Biochemist: The target is a cupin type-2 domain-containing protein from Bacillota.

Target sequence: MAFIEPNPIQATNKADGNGTITIVKLLTPAELDGKCDMYAKVIIPPLCSIGVHEHHGNTETYHILSGTALYNDNGQEVTIGAGTTTFCPDGEKHGIANPSKTEDLVFMALIIKK

Starting minibinder sequence: QKKVRRRYRFRYLVRDPGGEERIIDADAWSSKREENVRFDIRLLYRALKRRGMSDDEDFVLLSAELLEVEQ

The predicted pose of the binder on its target:
């Protein structure tokens, strides 16, 4: 099959963050083929967040498509924008928040299995 | 299991549209740990607005001090 129907889901207070975010899963488990846990577009509305969380047995990459993100890298906070790629190794922690009052934060998320 | 409540003192640097700055402290309750309460920007705005911040002002969070924990 050449074309995969996107599967949007909502998550509230993900990883002890705040608000309701949308995770648009782009691949099903069949296409992920046991290699990745997720490939998705994530939409964080104004002033919402994914809390700081640790990865176990996998890694996570974000690639910012639009908006501004406050990103936590193992306790160090940094502001990043479109075009930035982050990588959270297995065993490390990260989180991401949208500091904008008005604009969505949109990024791609890839979780690779170890 | 039990919902943990934490009381924080937030210290803000507030800037008005003209660039004038002032320090404001505000207290608020949250269930979030310190690392995540800093990410709850809506809570930060609500606590600061109760201290008189206007909608056209901005802030930078200088610190979040955990004052007490209730279980």
């Amino acid at each position: 099959m050449a074309f995969i129907e996107p599967n949007p889901i909502q998550a509230t207070n993900k990883a002890d963050g705040n608000g309701t975010i949308t995770i648009v899963k782009l691949l099903t488990p069949a296409e992920l083929d046991g290699k990745c846990d997720m490939y998705a577009k994530v939409i964080i509305p104004p002033l919402c967040s994914i809390g700081v969380h640790e990865h176990h047995g996998n890694t996570e990459t974000y690639h910012i498509l639009s908006g501004t993100a406050l990103y936590n890298d193992n306790g160090q906070e940094v502001t990043i924008g479109a075009g930035t790629t982050t990588f959270c190794p297995d065993g490390e922690k990260h989180g991401i928040a949208n500091p904008s009052k008005t604009e969505d934060l949109v990024f791609m998320a890839l979780i690779i299995k170890k | 299991q039990k919902k943990v409540r934490r009381r924080y003192r937030f210290r803000y640097l507030v800037r008005d549209p003209g660039g004038e700055e002032r320090i404001i402290d505000a207290d608020a309750w949250s269930s979030k740990r310190e690392e995540n309460v800093r990410f709850d920007i809506r809570l930060l705005y609500r606590a600061l607005k109760r201290r008189g911040m206007s909608d056209d002002e901005d802030f930078v969070l200088l610190s979040a001090e955990l004052l007490e924990v209730e279980q």

Structural biologist: All the structures and binding outcomes we discuss are computed, not measured.

Biochemist: What do Arg38Trp, Phe39Tyr and Asp40Gln do to the binder?

Structural biologist: Predicted binding is weaker. Originally, Arg38 forms a salt bridge with target Glu77, Phe39 rests on a target patch around Leu70, Gly95 and Ala97, and Asp40 touches target Asn18. The variant cannot be placed reliably, but losing the charge pair and adding a hydroxyl at that patch may both hurt.

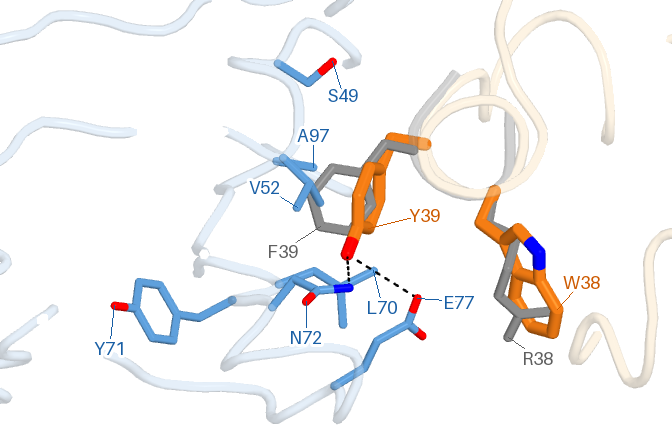
Phe39Tyr and Arg38Trp, with old side chains gray, new ones orange, and target residues, including Leu70, Glu77 and Ala97, blue. Throughout, dashed lines are the polar contacts of just the one model drawn; the description keeps to bonds found in a majority of the models.

Biochemist: What about Lys32Tyr, Asn36Tyr and Glu57Gln?

Structural biologist: Predicted binding is greatly reduced, and the binding mode is uncertain. Lys32 lies against the target's Asp16–Asn18 loop, and Asn36 hydrogen-bonds to target Asp16 and the Val52 backbone, while Glu57 only grazes the target. Tyrosines may be too bulky for those close polar contacts.

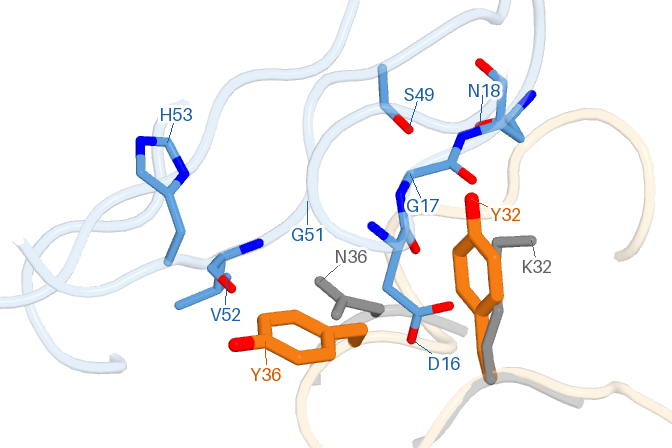
Asn36Tyr and Lys32Tyr, superimposed on the earlier pose near target Asp16, Gly17 and Val52.

Biochemist: And Ser54Arg?

Structural biologist: Predicted binding is essentially unchanged. Neither side chain at this loop position keeps contact with the target.

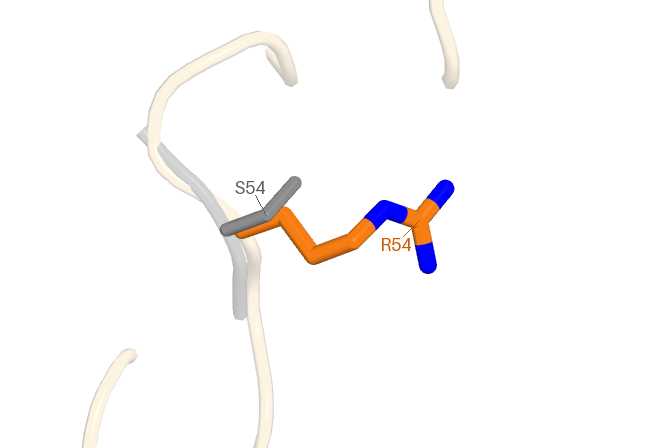
Ser54Arg, with no target residue close enough to show.

Biochemist: Does Glu20Arg matter?

Structural biologist: The calculation is about neutral on it. This position in the binder's second strand lies outside the interface with either charge.

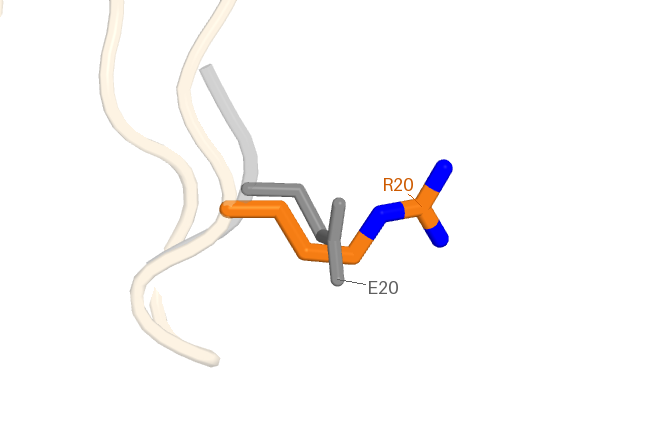
Glu20Arg, with no target residue nearby.

Biochemist: How about Glu57Asp?

Structural biologist: Predicted binding stays about the same. In this binder loop, glutamate brushes target Lys101, whereas aspartate hydrogen-bonds to it through the backbone. That brings no evident benefit, so the starting design remains the current lead.

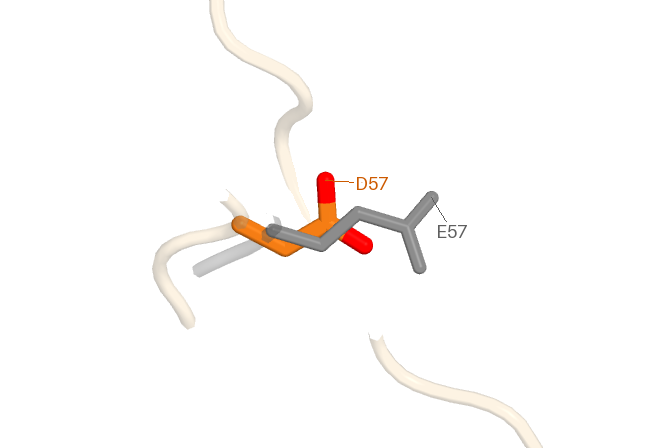
Glu57Asp, with no target residue in view.

Biochemist: What happens with Arg38Asn, Asp40Ser and Asp55Ala?

Structural biologist: They are strongly disfavored by the calculation, which finds no dependable arrangement. Asparagine lacks the charge and reach that let Arg38 pair with target Glu77, and serine may lose Asp40's contact with target Asn18. Asp55 only skims target Lys101 in the current lead.

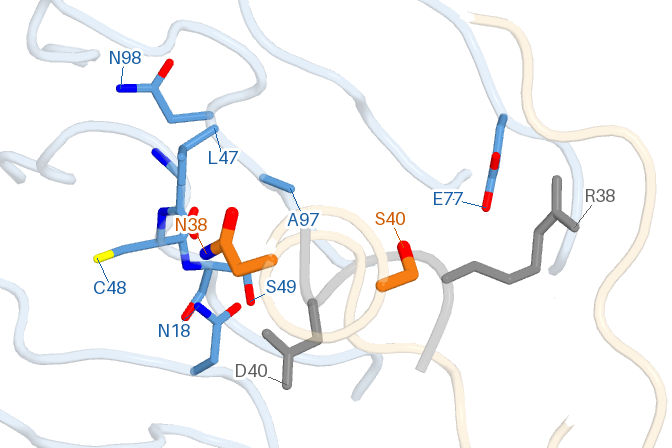
Arg38Asn and Asp40Ser, overlaid on the earlier pose near target Asn18 and Glu77.

Biochemist: And Arg33Gly, Phe39His and Asp40Ala?

Structural biologist: Predicted binding is much weaker, with no clear placement. Histidine is more polar than Phe39 and may suit target Leu70 and Ala97 poorly. Alanine removes the carboxylate beside target Asn18, and glycine could loosen the binder's loop, although Arg33 itself hardly reaches the target.

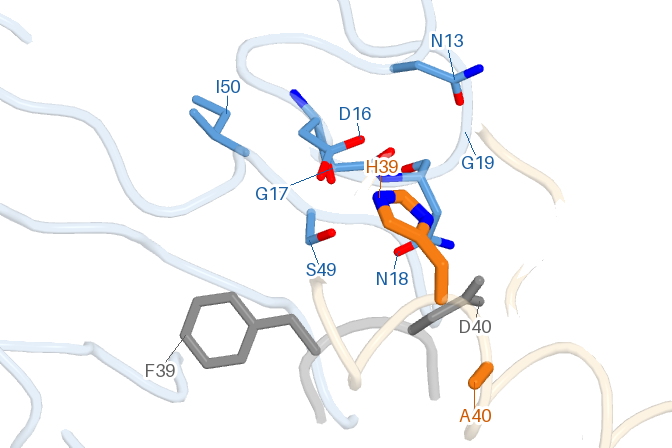
Phe39His and Asp40Ala, superimposed on the earlier pose near target Asn18 and Ser49.

Biochemist: What does Lys2Arg do?

Structural biologist: It leaves predicted binding about unchanged. The binder's N-terminal end keeps its charge, and neither residue steadily engages the target.

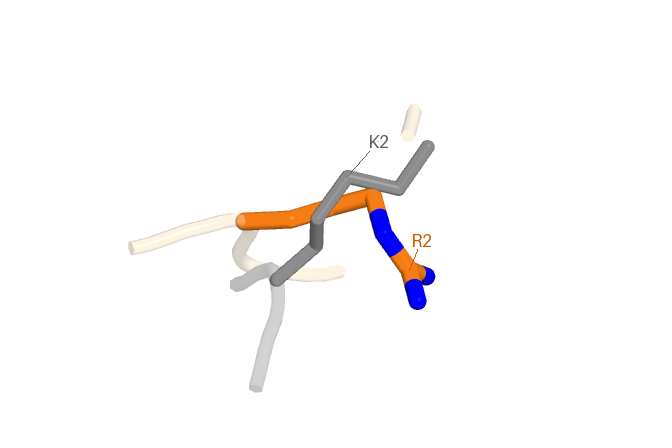
Lys2Arg, with no target residue within drawing range.

Biochemist: How do Asn36Ile, Ile41Ala and Arg42His fare?

Structural biologist: The combination is computed to be highly unfavorable. In the binder's second helix, Ile41 sits against target Leu47 and Pro99, and Arg42 hydrogen-bonds to the backbone of target Pro46. The new contacts are uncertain, but alanine offers less hydrophobic surface, and isoleucine cannot make Asn36's side-chain hydrogen bonds.

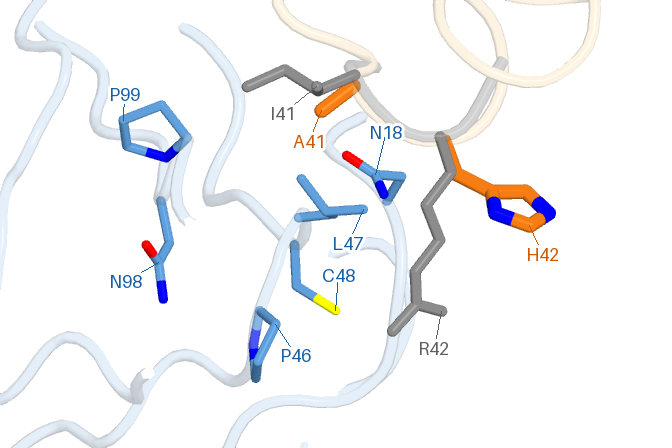
Ile41Ala and Arg42His, overlaid on the earlier pose near target Pro46, Leu47 and Pro99.

Biochemist: What about Glu35Phe, Arg38Trp and Arg42Lys?

Structural biologist: Predicted binding is sharply reduced, and the binder finds no settled position. Its first helix normally pairs Glu35 with target Lys93 and Arg38 with target Glu77. Aromatic rings cannot form those salt bridges, which plausibly matters more than the conservative change at 42.

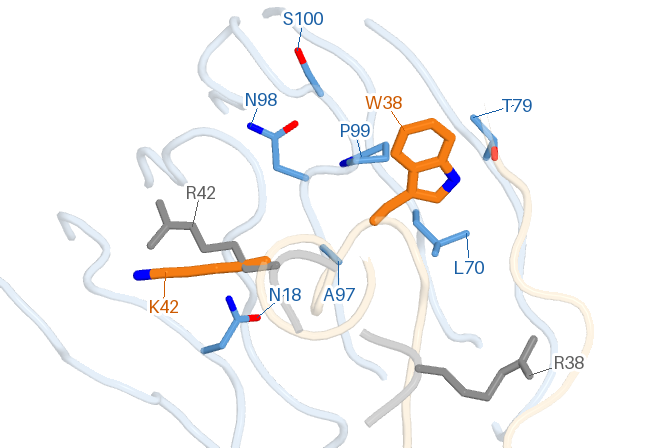
Arg38Trp and Arg42Lys, set on the earlier pose near target Leu70, Ala97 and Pro99.

Biochemist: And Arg38Lys, Phe39Val and Arg42Ile?

Structural biologist: The calculation strongly disfavors this variant and leaves its contacts unresolved. Lysine keeps the charge, but valine may be too short to cover the target's Leu70 patch, and isoleucine has no side-chain donor for the backbone of target Pro46.

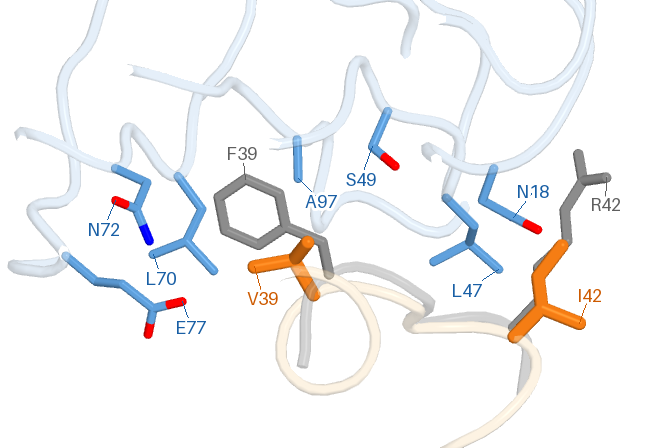
Phe39Val and Arg42Ile, with target Leu47, Leu70 and Ala97.

Biochemist: What comes of Asn36Val, Phe39Trp and Tyr45Phe?

Structural biologist: Predicted binding is far weaker, without a trustworthy geometry. The changes remove Asn36's amide and the Tyr45 hydroxyl, the likely source of its hydrogen bond to target Lys101. Tryptophan may also overfill Phe39's place.

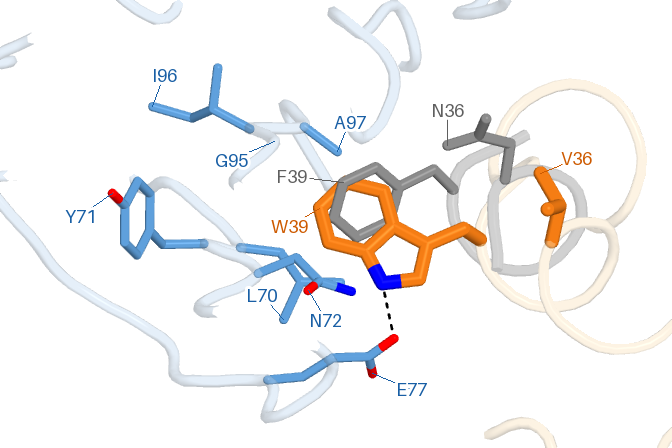
Phe39Trp and Asn36Val, with target Leu70, Asn72 and Gly95.

Biochemist: How about Phe39Leu, Tyr45Val and Arg46Glu?

Structural biologist: Predicted binding is much stronger, making this the current lead. Leu39 keeps Phe39's contacts with target Leu70, Asn72, Gly95 and Ala97, but drops Ser49, Glu77 and Ile96. Val45 gives up tyrosine's contacts with target Leu47 and Lys101, and position 46 has no lasting contact either way.

Elsewhere, Asn36 gains a hydrogen bond to the target's Ala15 backbone, Asp40 gains one to target Asn18, and Arg38 settles against target Glu77. Lys32 loses its bond to target Gly17, and Asn36 its packing against target Asp16. Leucine may let the first helix seat better, but the three changes cannot be separated.

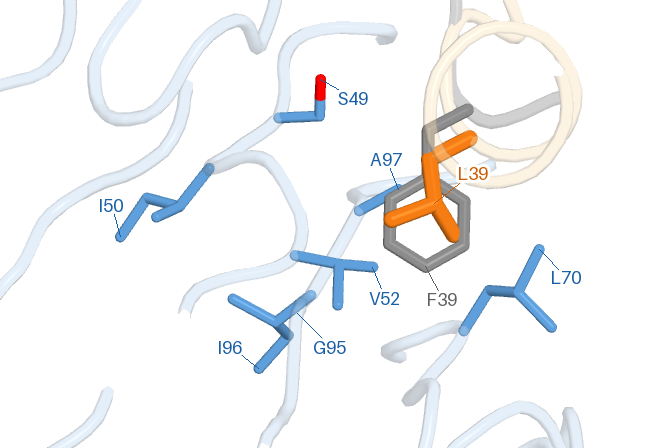
Phe39Leu, with target Leu70, Gly95 and Ala97.

Biochemist: What does Ile41Phe do on that background?

Structural biologist: Predicted binding is improved, and the change joins the current lead. Phe41 retains isoleucine's contacts with target Leu47 and Pro99 and also reaches Leu70 and Ala97, so the larger ring probably covers this hydrophobic surface more fully.

Arg42 trades its earlier contacts for a backbone-to-backbone hydrogen bond with target Leu47, which Val45 now touches too. The Asp55 backbone also bonds to target Lys101.

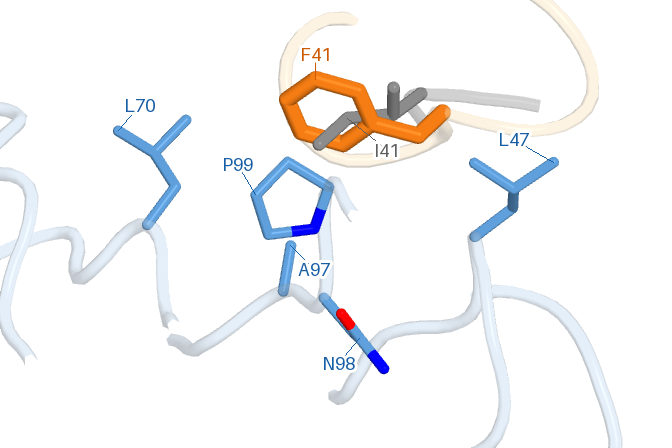
Ile41Phe, with target Leu47, Leu70, Ala97 and Pro99.

Biochemist: And Asn36Trp?

Structural biologist: It is computed to be very unfavorable. Asn36 fits against target Gly51 and hydrogen-bonds to the backbones of Ala15 and Val52. The tryptophan variant has no reliable placement, suggesting that its large ring can neither fit there nor reproduce those bonds.

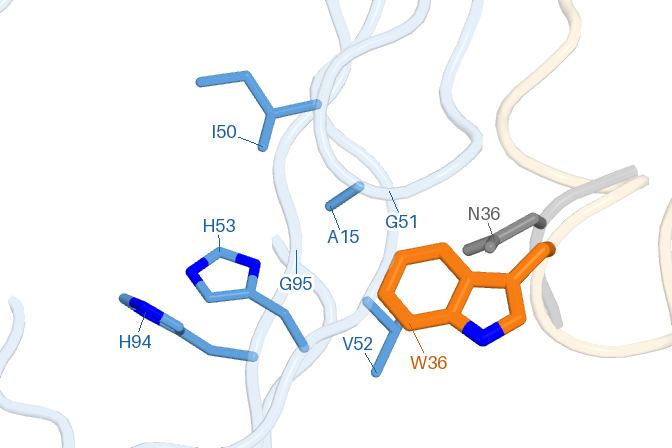
Asn36Trp, superimposed on the earlier pose near target Ala15, Gly51 and Val52.

Biochemist: What about Glu35Phe, Arg38His and Arg42Met?

Structural biologist: Predicted binding is greatly reduced, with the docking uncertain. Losing the salt bridges to target Lys93 and Glu77 is a likely cause, since methionine could in principle keep Arg42's backbone bond.

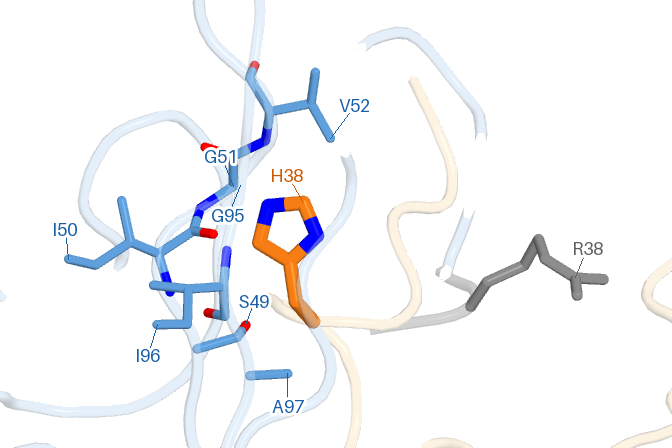
Arg38His, overlaid on the earlier pose near target Ser49, Val52 and Gly95.

Biochemist: How do Leu39Phe, Arg42Ala and Lys49Glu fare?

Structural biologist: Predicted binding is much weaker than for the current lead. Phe39 adds target Ser49, Asn72 and Ile96 to leucine's contacts, and Ala42 keeps the backbone bond to target Leu47. Glu49 grazes target Lys101, where Lys49 has no steady contact, while the binder's Asp55 and Glu57 lose their backbone bonds to Lys101. The contacts do not single out a cause, but a broader footprint at 39 is evidently no guarantee.

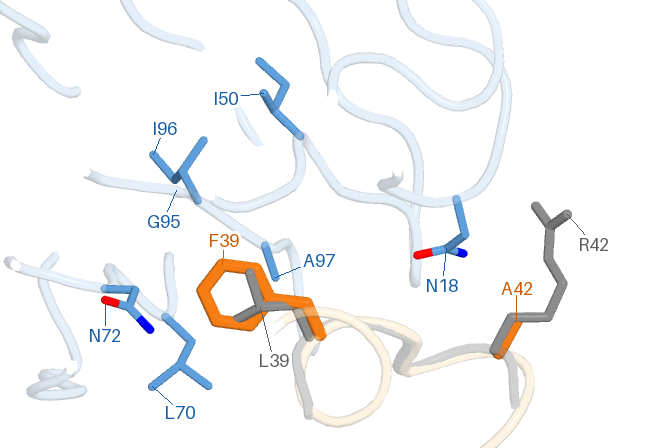
Leu39Phe and Arg42Ala, with target Leu70, Asn72, Ile96 and Ala97.

Biochemist: Which design is best overall?

Structural biologist: The one carrying Phe39Leu, Ile41Phe, Tyr45Val and Arg46Glu. Its predicted binding is far stronger than the starting design's, and its interface is modelled with confidence.

Final sequence: QKKVRRRYRFRYLVRDPGGEERIIDADAWSSKREENVRLDFRLLVEALKRRGMSDDEDFVLLSAELLEVEQ

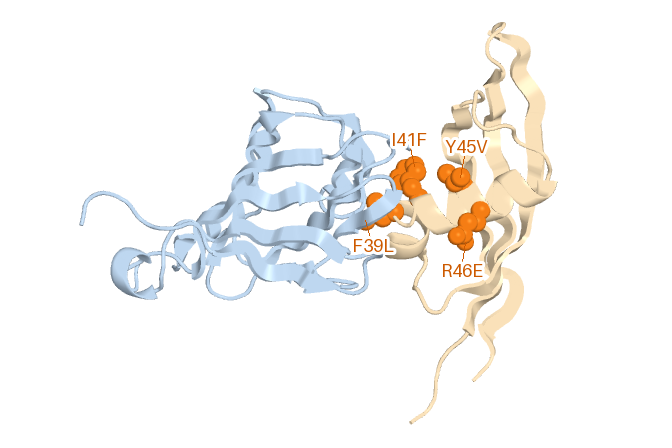
The final complex, with the target pale blue, the binder pale orange and the changed side chains as orange spheres.

Biochemist: So what does this target want from a binder?

Structural biologist: The predictions favor a hydrophobic center, with binder Leu39 on target Leu70, Gly95 and Ala97, and Phe41 spanning target Leu47, Leu70, Ala97 and Pro99. Only Phe41's benefit is shown in isolation.

Around that center, they favor a small polar Asn36 bonding to the target backbone, acidic Glu35 opposite target Lys93, basic Arg38 opposite target Glu77, and Asp40 bonding to target Asn18. Binder positions 42, 55 and 57 add backbone hydrogen bonds.

They argue against tryptophan at 36 and, less directly because those changes come in groups, against removing the salt bridges or assuming that a larger residue suits 39. The single changes away from the interface, at 2, 20 and 54, offer no predicted gain.